Biochemist: The surface this binder covers is a mixed one, made of helix, loop and strand on a Bet v I/major latex protein domain from Asteraceae. The binder is a 92-residue minibinder. Here are the two chains we start from.
Target: MMGKQESIPGKQYEGTQGASNSHSSTNLERDMALSTKTNQVKIKSDCDAFHQLWKANPNQVPTLTPTYIQNCQVHEGEVGNLGCCLVWNYFHDGKDRVGKTITTDFNEGKKLVTFKVVEGDLMDLYKTFVIHIQVDKDGSDNIVTWTVEYEKLNPNVPDPDTLMEFYEKVTRDIEACQLPN
Starting binder: MELPEITPDASPEELVKIIRQVSMPYQPLKSSGASAEAMEEVERKFKRLLEILKERAEEGEAQGLEDSDEYFYYYRFYRFIQFQLKIIEEQQ

Here is the predicted structure of the unmutated complex.
Amino acid sequence: MMGKQESIPGKQYEGTQGASNSHSSTNLERDMALSTKTNQVKIKSDCDAFHQLWKANPNQVPTLTPTYIQNCQVHEGEVGNLGCCLVWNYFHDGKDRVGKTITTDFNEGKKLVTFKVVEGDLMDLYKTFVIHIQVDKDGSDNIVTWTVEYEKLNPNVPDPDTLMEFYEKVTRDIEACQLPN
Amino acid sequence: MELPEITPDASPEELVKIIRQVSMPYQPLKSSGASAEAMEEVERKFKRLLEILKERAEEGEAQGLEDSDEYFYYYRFYRFIQFQLKIIEEQQ
Repeated sequence: MMGKQESIPGKQYEGTQGASNSHSSTNLERDMALSTKTNQVKIKSDCDAFHQLWKANPNQVPTLTPTYIQNCQVHEGEVGNLGCCLVWNYFHDGKDRVGKTITTDFNEGKKLVTFKVVEGDLMDLYKTFVIHIQVDKDGSDNIVTWTVEYEKLNPNVPDPDTLMEFYEKVTRDIEACQLPN
Repeated sequence: MELPEITPDASPEELVKIIRQVSMPYQPLKSSGASAEAMEEVERKFKRLLEILKERAEEGEAQGLEDSDEYFYYYRFYRFIQFQLKIIEEQQ
């Protein structure tokens, strides 16, 4: 173990904001408008087990996918309740990252959980970042739908495509643990 | 429940399984008020895993393999174990 974090910053996006401070608020609003990305991942494991992990036991997620998420601790409130505040330590884009989320929605009819990011590395890039995790039956397979709603802090911030890839990898790890074999 | 033996030459995939097998009893044990003996065994296994993961990450760095998937697996597993040990220490 080197103990050394990759200190190579992805800072090229952070340095480009200054040119847009003039009174072009309409263009700024369009560049910062709420956007949505959706990715679907087919799984063979049980829908309810996947949903209950994120709803009732998110602090167990790191045990199932330590490659990508190394820690999840309750900061405030209780797991399984709305308003629960969780601190996440994860590895994304070659960097150790931290995030704080509030659980803002459960929908048992849709097997849906919603986390709103309120602090951490993502807030350096996004004004709003909300994550929806839904799982549905689809014939002999099941489908996990990851939906992210986000507003960029400036137009040079990239879309969160690599984070959507991260969620797919997390889903594969969890599936592997939840398969009956 | 009996915790797995830790084989020093385990593949990354085998280490993930071992880590899960050591880690999974910890969460229910914590909730259920597990015996000090059970918790000490988990802690010993985590410390052994930490040594193995540290050595493999240092070997990878010495060989310039920091960009390899295998190195990143060892580093990420090492971080996971560090967090679990920190949680155990805070509960003592």
What does each side bring to the contact?

Structural biologist: The target offers a greasy, slightly polar corner: Pro62, Thr63 and Leu64 at a helix end, then Pro66 and Thr67 in a loop. Cys177 lies nearby on another helix. Beyond them run strands with Gln70, Asn71, Gln73, Asn89 and Phe91, and the acidic Asp96. The binder lays helices 1 and 3 across this. In helix 3, Phe80 sits on Pro62, Thr63, Pro66 and Gln70, Phe83 covers Gln70, Asn71 and Asn89, and Arg79 forms a salt bridge with Asp96. One caution: the structures and the binding effects here all come from computation, and nothing was measured. Whether any of these designs really binds is unknown.

Biochemist: Start with F80Q, in the middle of helix 3. What happens when that aromatic ring becomes a polar amide?

Structural biologist: The modelled interface deteriorates badly, so the reference stays as it is. Phe80 rests on the target's Pro62, Thr63, Pro66 and Gln70. With Gln80, the model can no longer place the binder with confidence. The likely reason is the loss of a large aromatic surface against those residues.

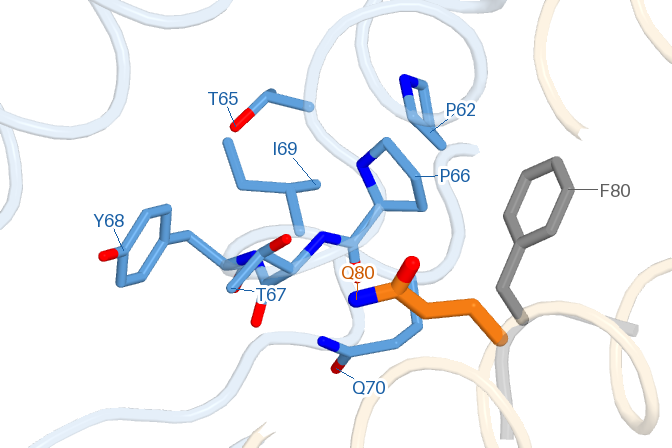
F80Q, with the old side chain in gray, the new one in orange and target residues including Pro62, Pro66 and Gln70 in blue. Here and below, any dashes link polar atoms that lie close in one sampled model; the text follows the consensus of the predictions, so the two can differ.

Biochemist: Next is R76M, also in helix 3. It trades a charged side chain for a greasy one of similar length. Does that suit the loop?

Structural biologist: It is predicted to diminish binding by a wide margin, and the change is dropped. Arg76 hydrogen-bonds to the backbone of the target's Thr67 and lies against Thr67 and Phe91. Methionine cannot make that hydrogen bond, which probably matters here, and the mutant has no reliable predicted placement.

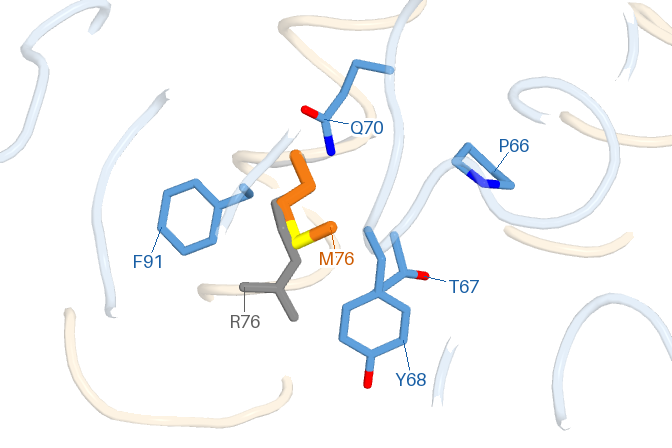
R76M, drawn with target residues including Thr67 and Phe91.

Biochemist: One position along is F77H. How does an aromatic ring that is smaller and more polar behave there?

Structural biologist: The modelled interface improves greatly, and F77H joins the reference. Phe77 packs against the target's Pro66 and Thr67. His77 keeps both contacts and adds a hydrogen bond to Thr67. The binder also settles differently: Gln27 now reaches Thr63, while Tyr73 lets go of Thr67. A plausible reading is that histidine stays flat enough for the proline yet polar enough for the threonine.

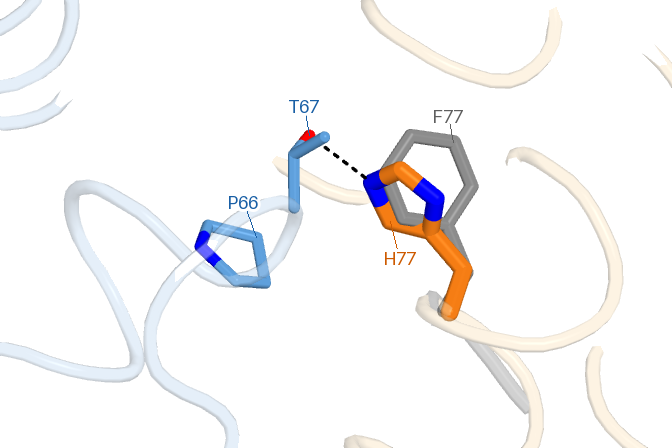
F77H, drawn with target residues Pro66 and Thr67.

Biochemist: Now R79Q, still in helix 3. The side chain stays polar but gives up its charge. What then?

Structural biologist: This mutant is predicted to diminish binding clearly, so arginine stays. In the reference, Arg79 pairs with the target's Asp96 through a salt bridge and hydrogen-bonds to Gln70. Gln79 only grazes both. The pose moves, and Arg76 picks up a salt bridge with Asp96, but Tyr75 loses its hydrogen bond to Asp96 and its packing on Phe91. The neutral amide presumably cannot replace arginine's charged, extensive contact with the aspartate.

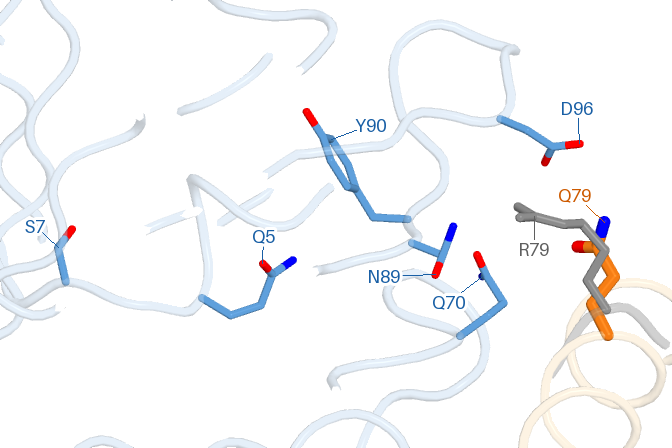
R79Q, drawn with target residues including Gln70, Asn89 and Asp96.

Biochemist: Does R79H do any differently, with a ring in place of the amide?

Structural biologist: The modelled interface deteriorates severely, more than with glutamine, and the change is not kept. His79 has only faint contact with the target's Gln70 and Asp96, and the salt bridge is gone. Histidine is shorter than arginine and mostly uncharged at neutral pH, which would fit the loss.

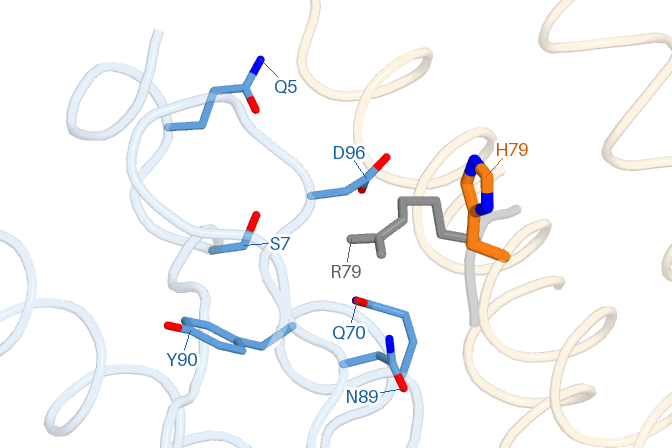
R79H, drawn with target residues including Gln70, Asn89 and Asp96.

Biochemist: Further down helix 3 is F83M, which swaps a ring for a flexible, still greasy chain. Can methionine cover the same ground?

Structural biologist: Not according to the model, which predicts much weaker binding, and Phe83 remains. That ring lies over the target's Gln70, Asn71 and Asn89. With Met83, the predicted pose stops being trustworthy. A flat aromatic face may suit these amide side chains better than a thin, flexible chain does.

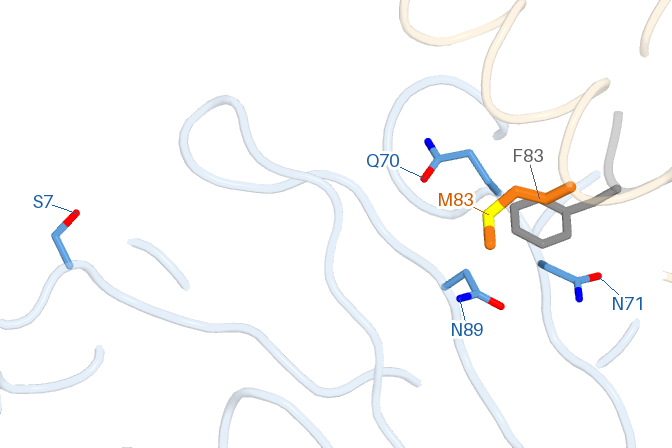
F83M, drawn with target residues including Gln70, Asn71 and Asn89.

Biochemist: Over on helix 1 there is Q27I, a polar amide turned into a branched hydrophobic. What is its effect?

Structural biologist: Predicted binding is essentially unchanged, and the reference keeps Gln27. That glutamine touches the target's Gln60 and Thr63, whereas Ile27 holds on to Thr63 alone. The pose shifts as well: Met24 loses Leu64, while the binder's Gln84 gains a hydrogen bond to the backbone of Gln70. Those gains and losses may roughly cancel.

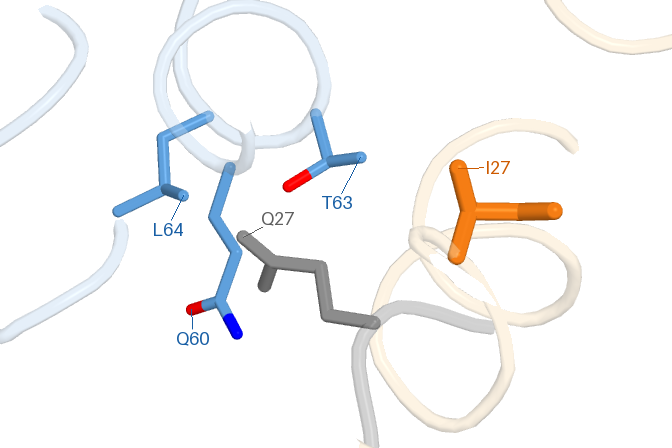
Q27I, drawn with target residues Gln60, Thr63 and Leu64.

Biochemist: Back on helix 3, F72V keeps the side chain hydrophobic but makes it much smaller. Is that enough?

Structural biologist: The modelled interface deteriorates strongly, and the change goes no further. Phe72 packs on the target's Phe91, ring against side chain, and Val72 keeps no lasting contact with the target at all. Valine is probably too small to fill the space.

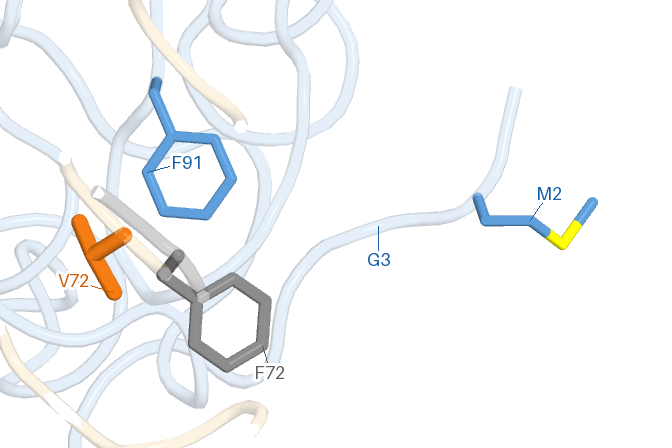
F72V, drawn with target residues Met2, Gly3 and Phe91.

Biochemist: What about R20I in helix 1, where a long charged side chain becomes a compact greasy one?

Structural biologist: It is predicted to boost binding plainly, and R20I is carried forward alongside F77H. In the reference, Arg20 packs on the target's Cys177. Ile20 keeps that contact and adds Pro66, and Tyr73 returns to Thr67. In exchange, Arg79 loses some packing on Asp96. A hydrophobic side chain likely suits the proline and cysteine better than a charged one with no acidic partner there.

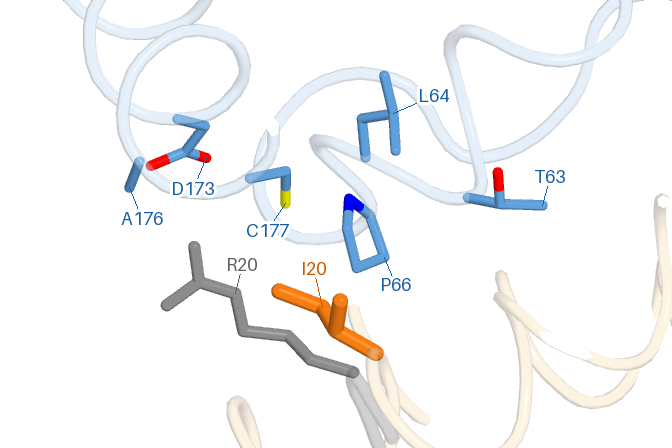
R20I, drawn with target residues including Leu64, Pro66 and Cys177.

Biochemist: Right beside it is I19V, which removes a single carbon. Does so small a trim register?

Structural biologist: It does: the modelled interface deteriorates heavily, and Ile19 stays. Yet Ile19 only brushes the target's Pro66, so the contacts don't account for the size of the drop. The mutant simply loses its confident placement.

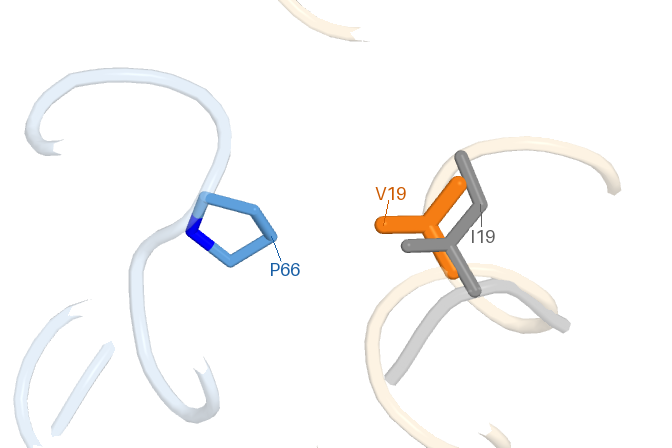
I19V, drawn with target residue Pro66.

Biochemist: D67W sits in a loop of the binder, replacing a small acidic residue with the bulkiest aromatic. What does the model make of it?

Structural biologist: Binding is predicted to fall sharply, and the reference is unchanged. Asp67 has no stable contact with the target, so no interaction is visibly broken. With Trp67, the pose becomes unreliable. A large hydrophobic group may be unwelcome there, but the contacts cannot confirm it.

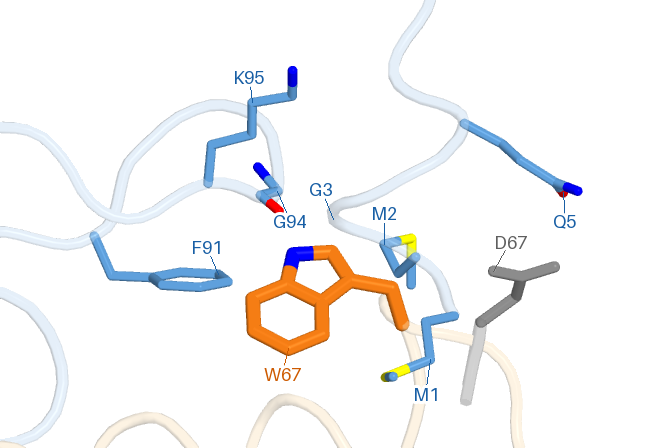
D67W, drawn with target residues including Met2, Phe91 and Gly94.

Biochemist: Return to position 80 with F80I, which stays hydrophobic this time. Is greasiness what that site needs?

Structural biologist: Greasiness alone does not appear to be enough. The modelled interface again deteriorates greatly, and Phe80 is retained. Its contacts with the target's Pro62, Thr63, Pro66 and Gln70 have no dependable replacement in the isoleucine mutant. Since glutamine and isoleucine both fail in the model, the inference is that the broad aromatic ring itself matters.

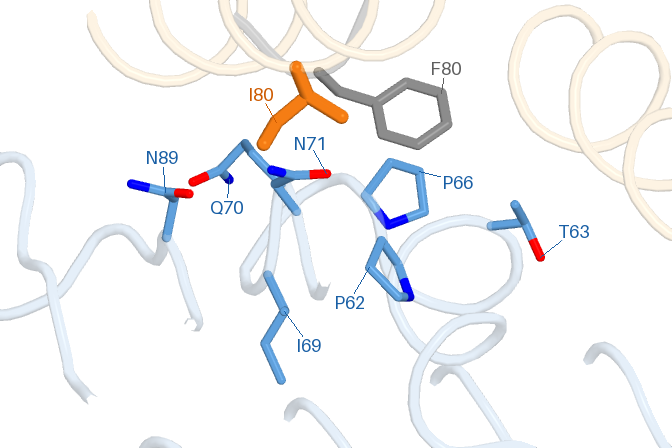
F80I, drawn with target residues including Pro62, Thr63, Pro66 and Gln70.

Biochemist: And F72G, which strips the side chain from position 72 altogether?

Structural biologist: That mutant is also predicted to diminish binding severely, so Phe72 holds its place. Glycine has nothing to set against the target's Phe91, and the model loses confidence in the whole arrangement. As with valine, the missing bulk is the likely cause.

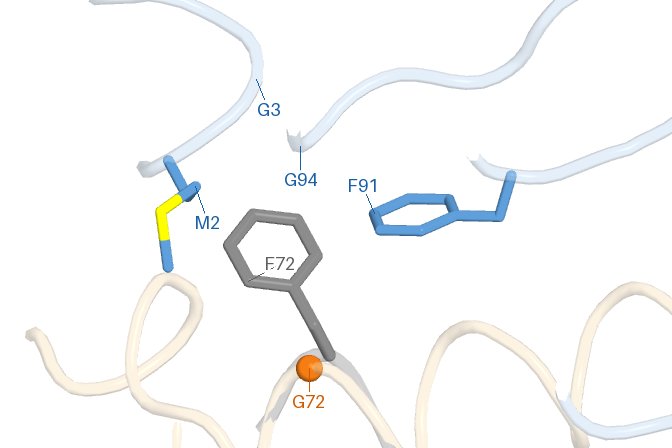
F72G, drawn with target residues including Met2, Phe91 and Gly94.

Biochemist: Near the end of helix 3 is I87L, with the same atoms in a different branching pattern. Does the shape matter?

Structural biologist: The prediction says so: binding drops steeply, and the change is rejected. Ile87 packs on the target's Gln73, and the leucine mutant has no confident pose. Size and greasiness are matched, so only the branching differs. The contacts don't show why that should cost so much.

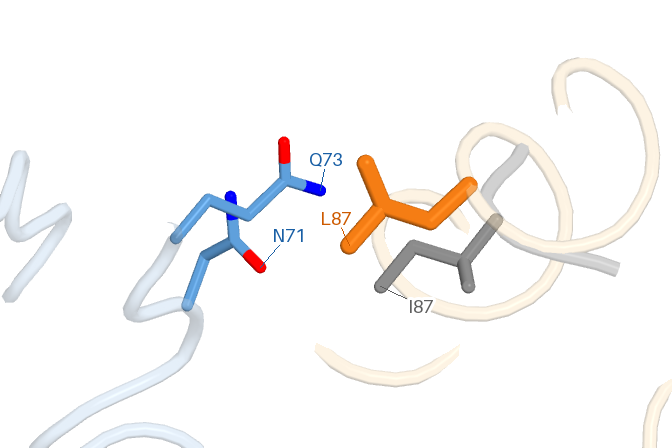
I87L, drawn with target residues Asn71 and Gln73.

Biochemist: E66G is in the same loop as Asp67 and removes an acidic side chain. What follows?

Structural biologist: Next to nothing: predicted binding stays about level, and the reference keeps Glu66. Neither Glu66 nor Gly66 holds a steady contact with the target, which fits the flat result.

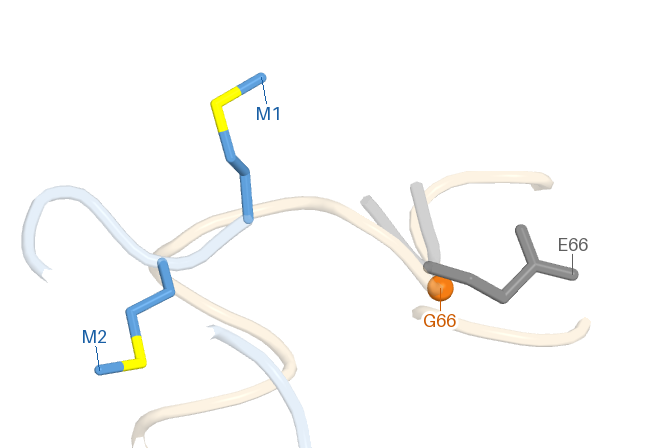
E66G, drawn with target residues Met1 and Met2.

Biochemist: In helix 1, S23G takes away a small polar side chain, and glycine often loosens helices. How does it fare?

Structural biologist: The modelled interface improves clearly, and S23G is added to the reference. Ser23 packs on the target's Thr63, while Gly23 scarcely meets it. Elsewhere, Arg79 regains its packing on Asp96. That may help, but the local contacts don't really explain the gain.

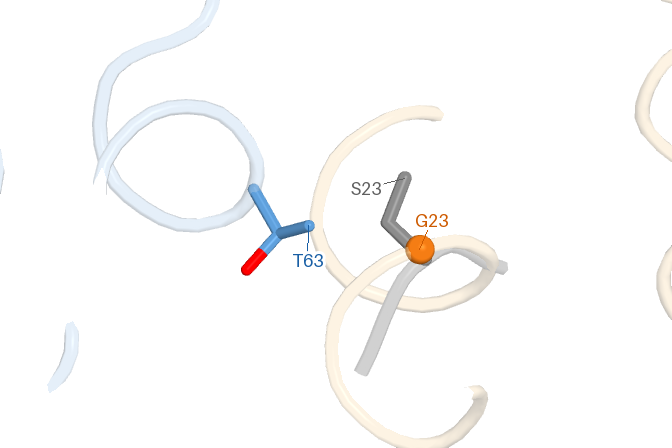
S23G, drawn with target residue Thr63.

Biochemist: Position 79 again, now R79K, which keeps the positive charge. Is charge the whole story?

Structural biologist: It seems not, because binding is predicted to weaken drastically, and arginine stays. Lys79 still forms the salt bridge with the target's Asp96 but loses the packing against it. Arginine's larger, flatter head group probably contributes something that charge alone does not.

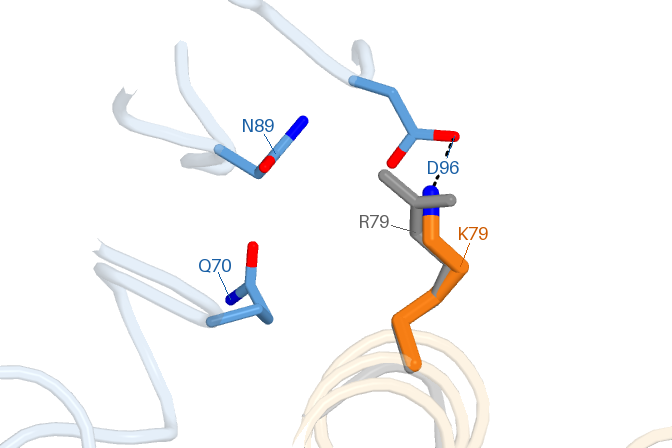
R79K, drawn with target residues Gln70, Asn89 and Asp96.

Biochemist: Then P4I, in the loop near the binder's start, a rigid residue exchanged for a branched hydrophobic. What happens?

Structural biologist: The modelled interface deteriorates markedly, and Pro4 is kept. Neither residue touches the target in a lasting way. Tyr75 does lose its packing on the target's Phe91, but how a distant loop change leads to that is unclear from the contacts.

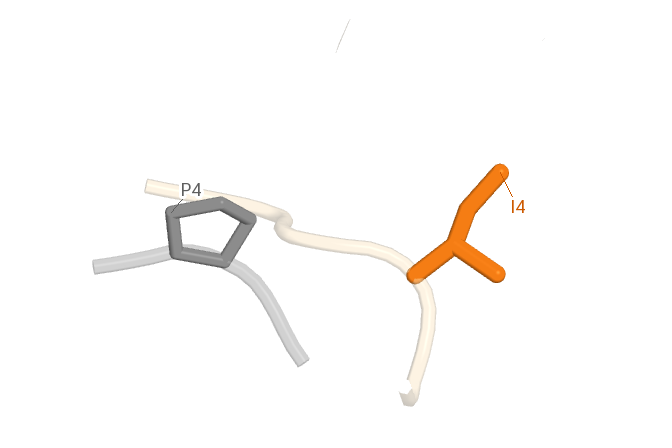
P4I, with no target residue close enough to be drawn.

Biochemist: So which design comes out on top?

Structural biologist: The reference carrying F77H/R20I/S23G, which is predicted to bind far better than the starting design.
Best design: MELPEITPDASPEELVKIIIQVGMPYQPLKSSGASAEAMEEVERKFKRLLEILKERAEEGEAQGLEDSDEYFYYYRHYRFIQFQLKIIEEQQ

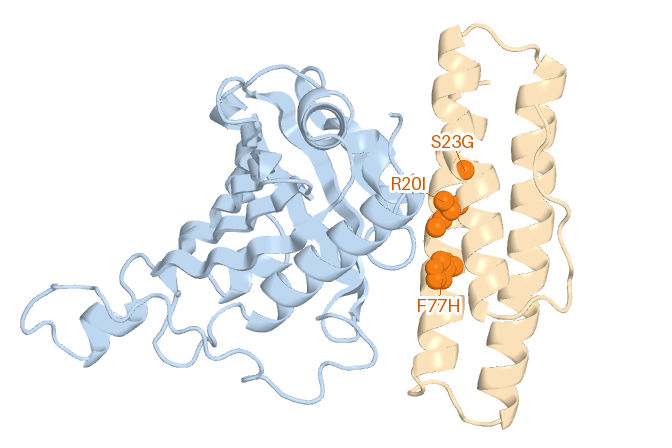
The whole complex of the final design, with the target in pale blue, the binder in pale orange and the side chains that differ from the start as orange spheres.

Biochemist: What, then, does this target want from a binder?

Structural biologist: The predictions favor a helix 3 that carries most of the interface. They favor phenylalanine at 72, 80 and 83, facing the target's Phe91, its Pro62 to Pro66 corner, and the Gln70, Asn71 and Asn89 patch. Every smaller, thinner or more polar replacement tried there costs a great deal. Arginine is favored at 79, where Asp96 seems to reward both charge and packing: glutamine, histidine and lysine all do worse. It is also favored at 76, where methionine gives up the hydrogen bond to Thr67's backbone.

Biochemist: And where is there room to improve or to leave things alone?

Structural biologist: At 77, a ring that can also hydrogen-bond suits Pro66 and Thr67, so histidine beats phenylalanine. In helix 1, isoleucine at 20 is preferred to arginine beside Pro66 and Cys177. Glycine at 23 helps for reasons that remain unclear. Position 27 accepts glutamine or isoleucine, and 66 tolerates glycine. What to avoid is trimming the large aromatics, replacing either helix 3 arginine, or assuming that quiet positions are free. I19V, I87L, D67W and P4I all look costly in the model, though the contacts explain little of why.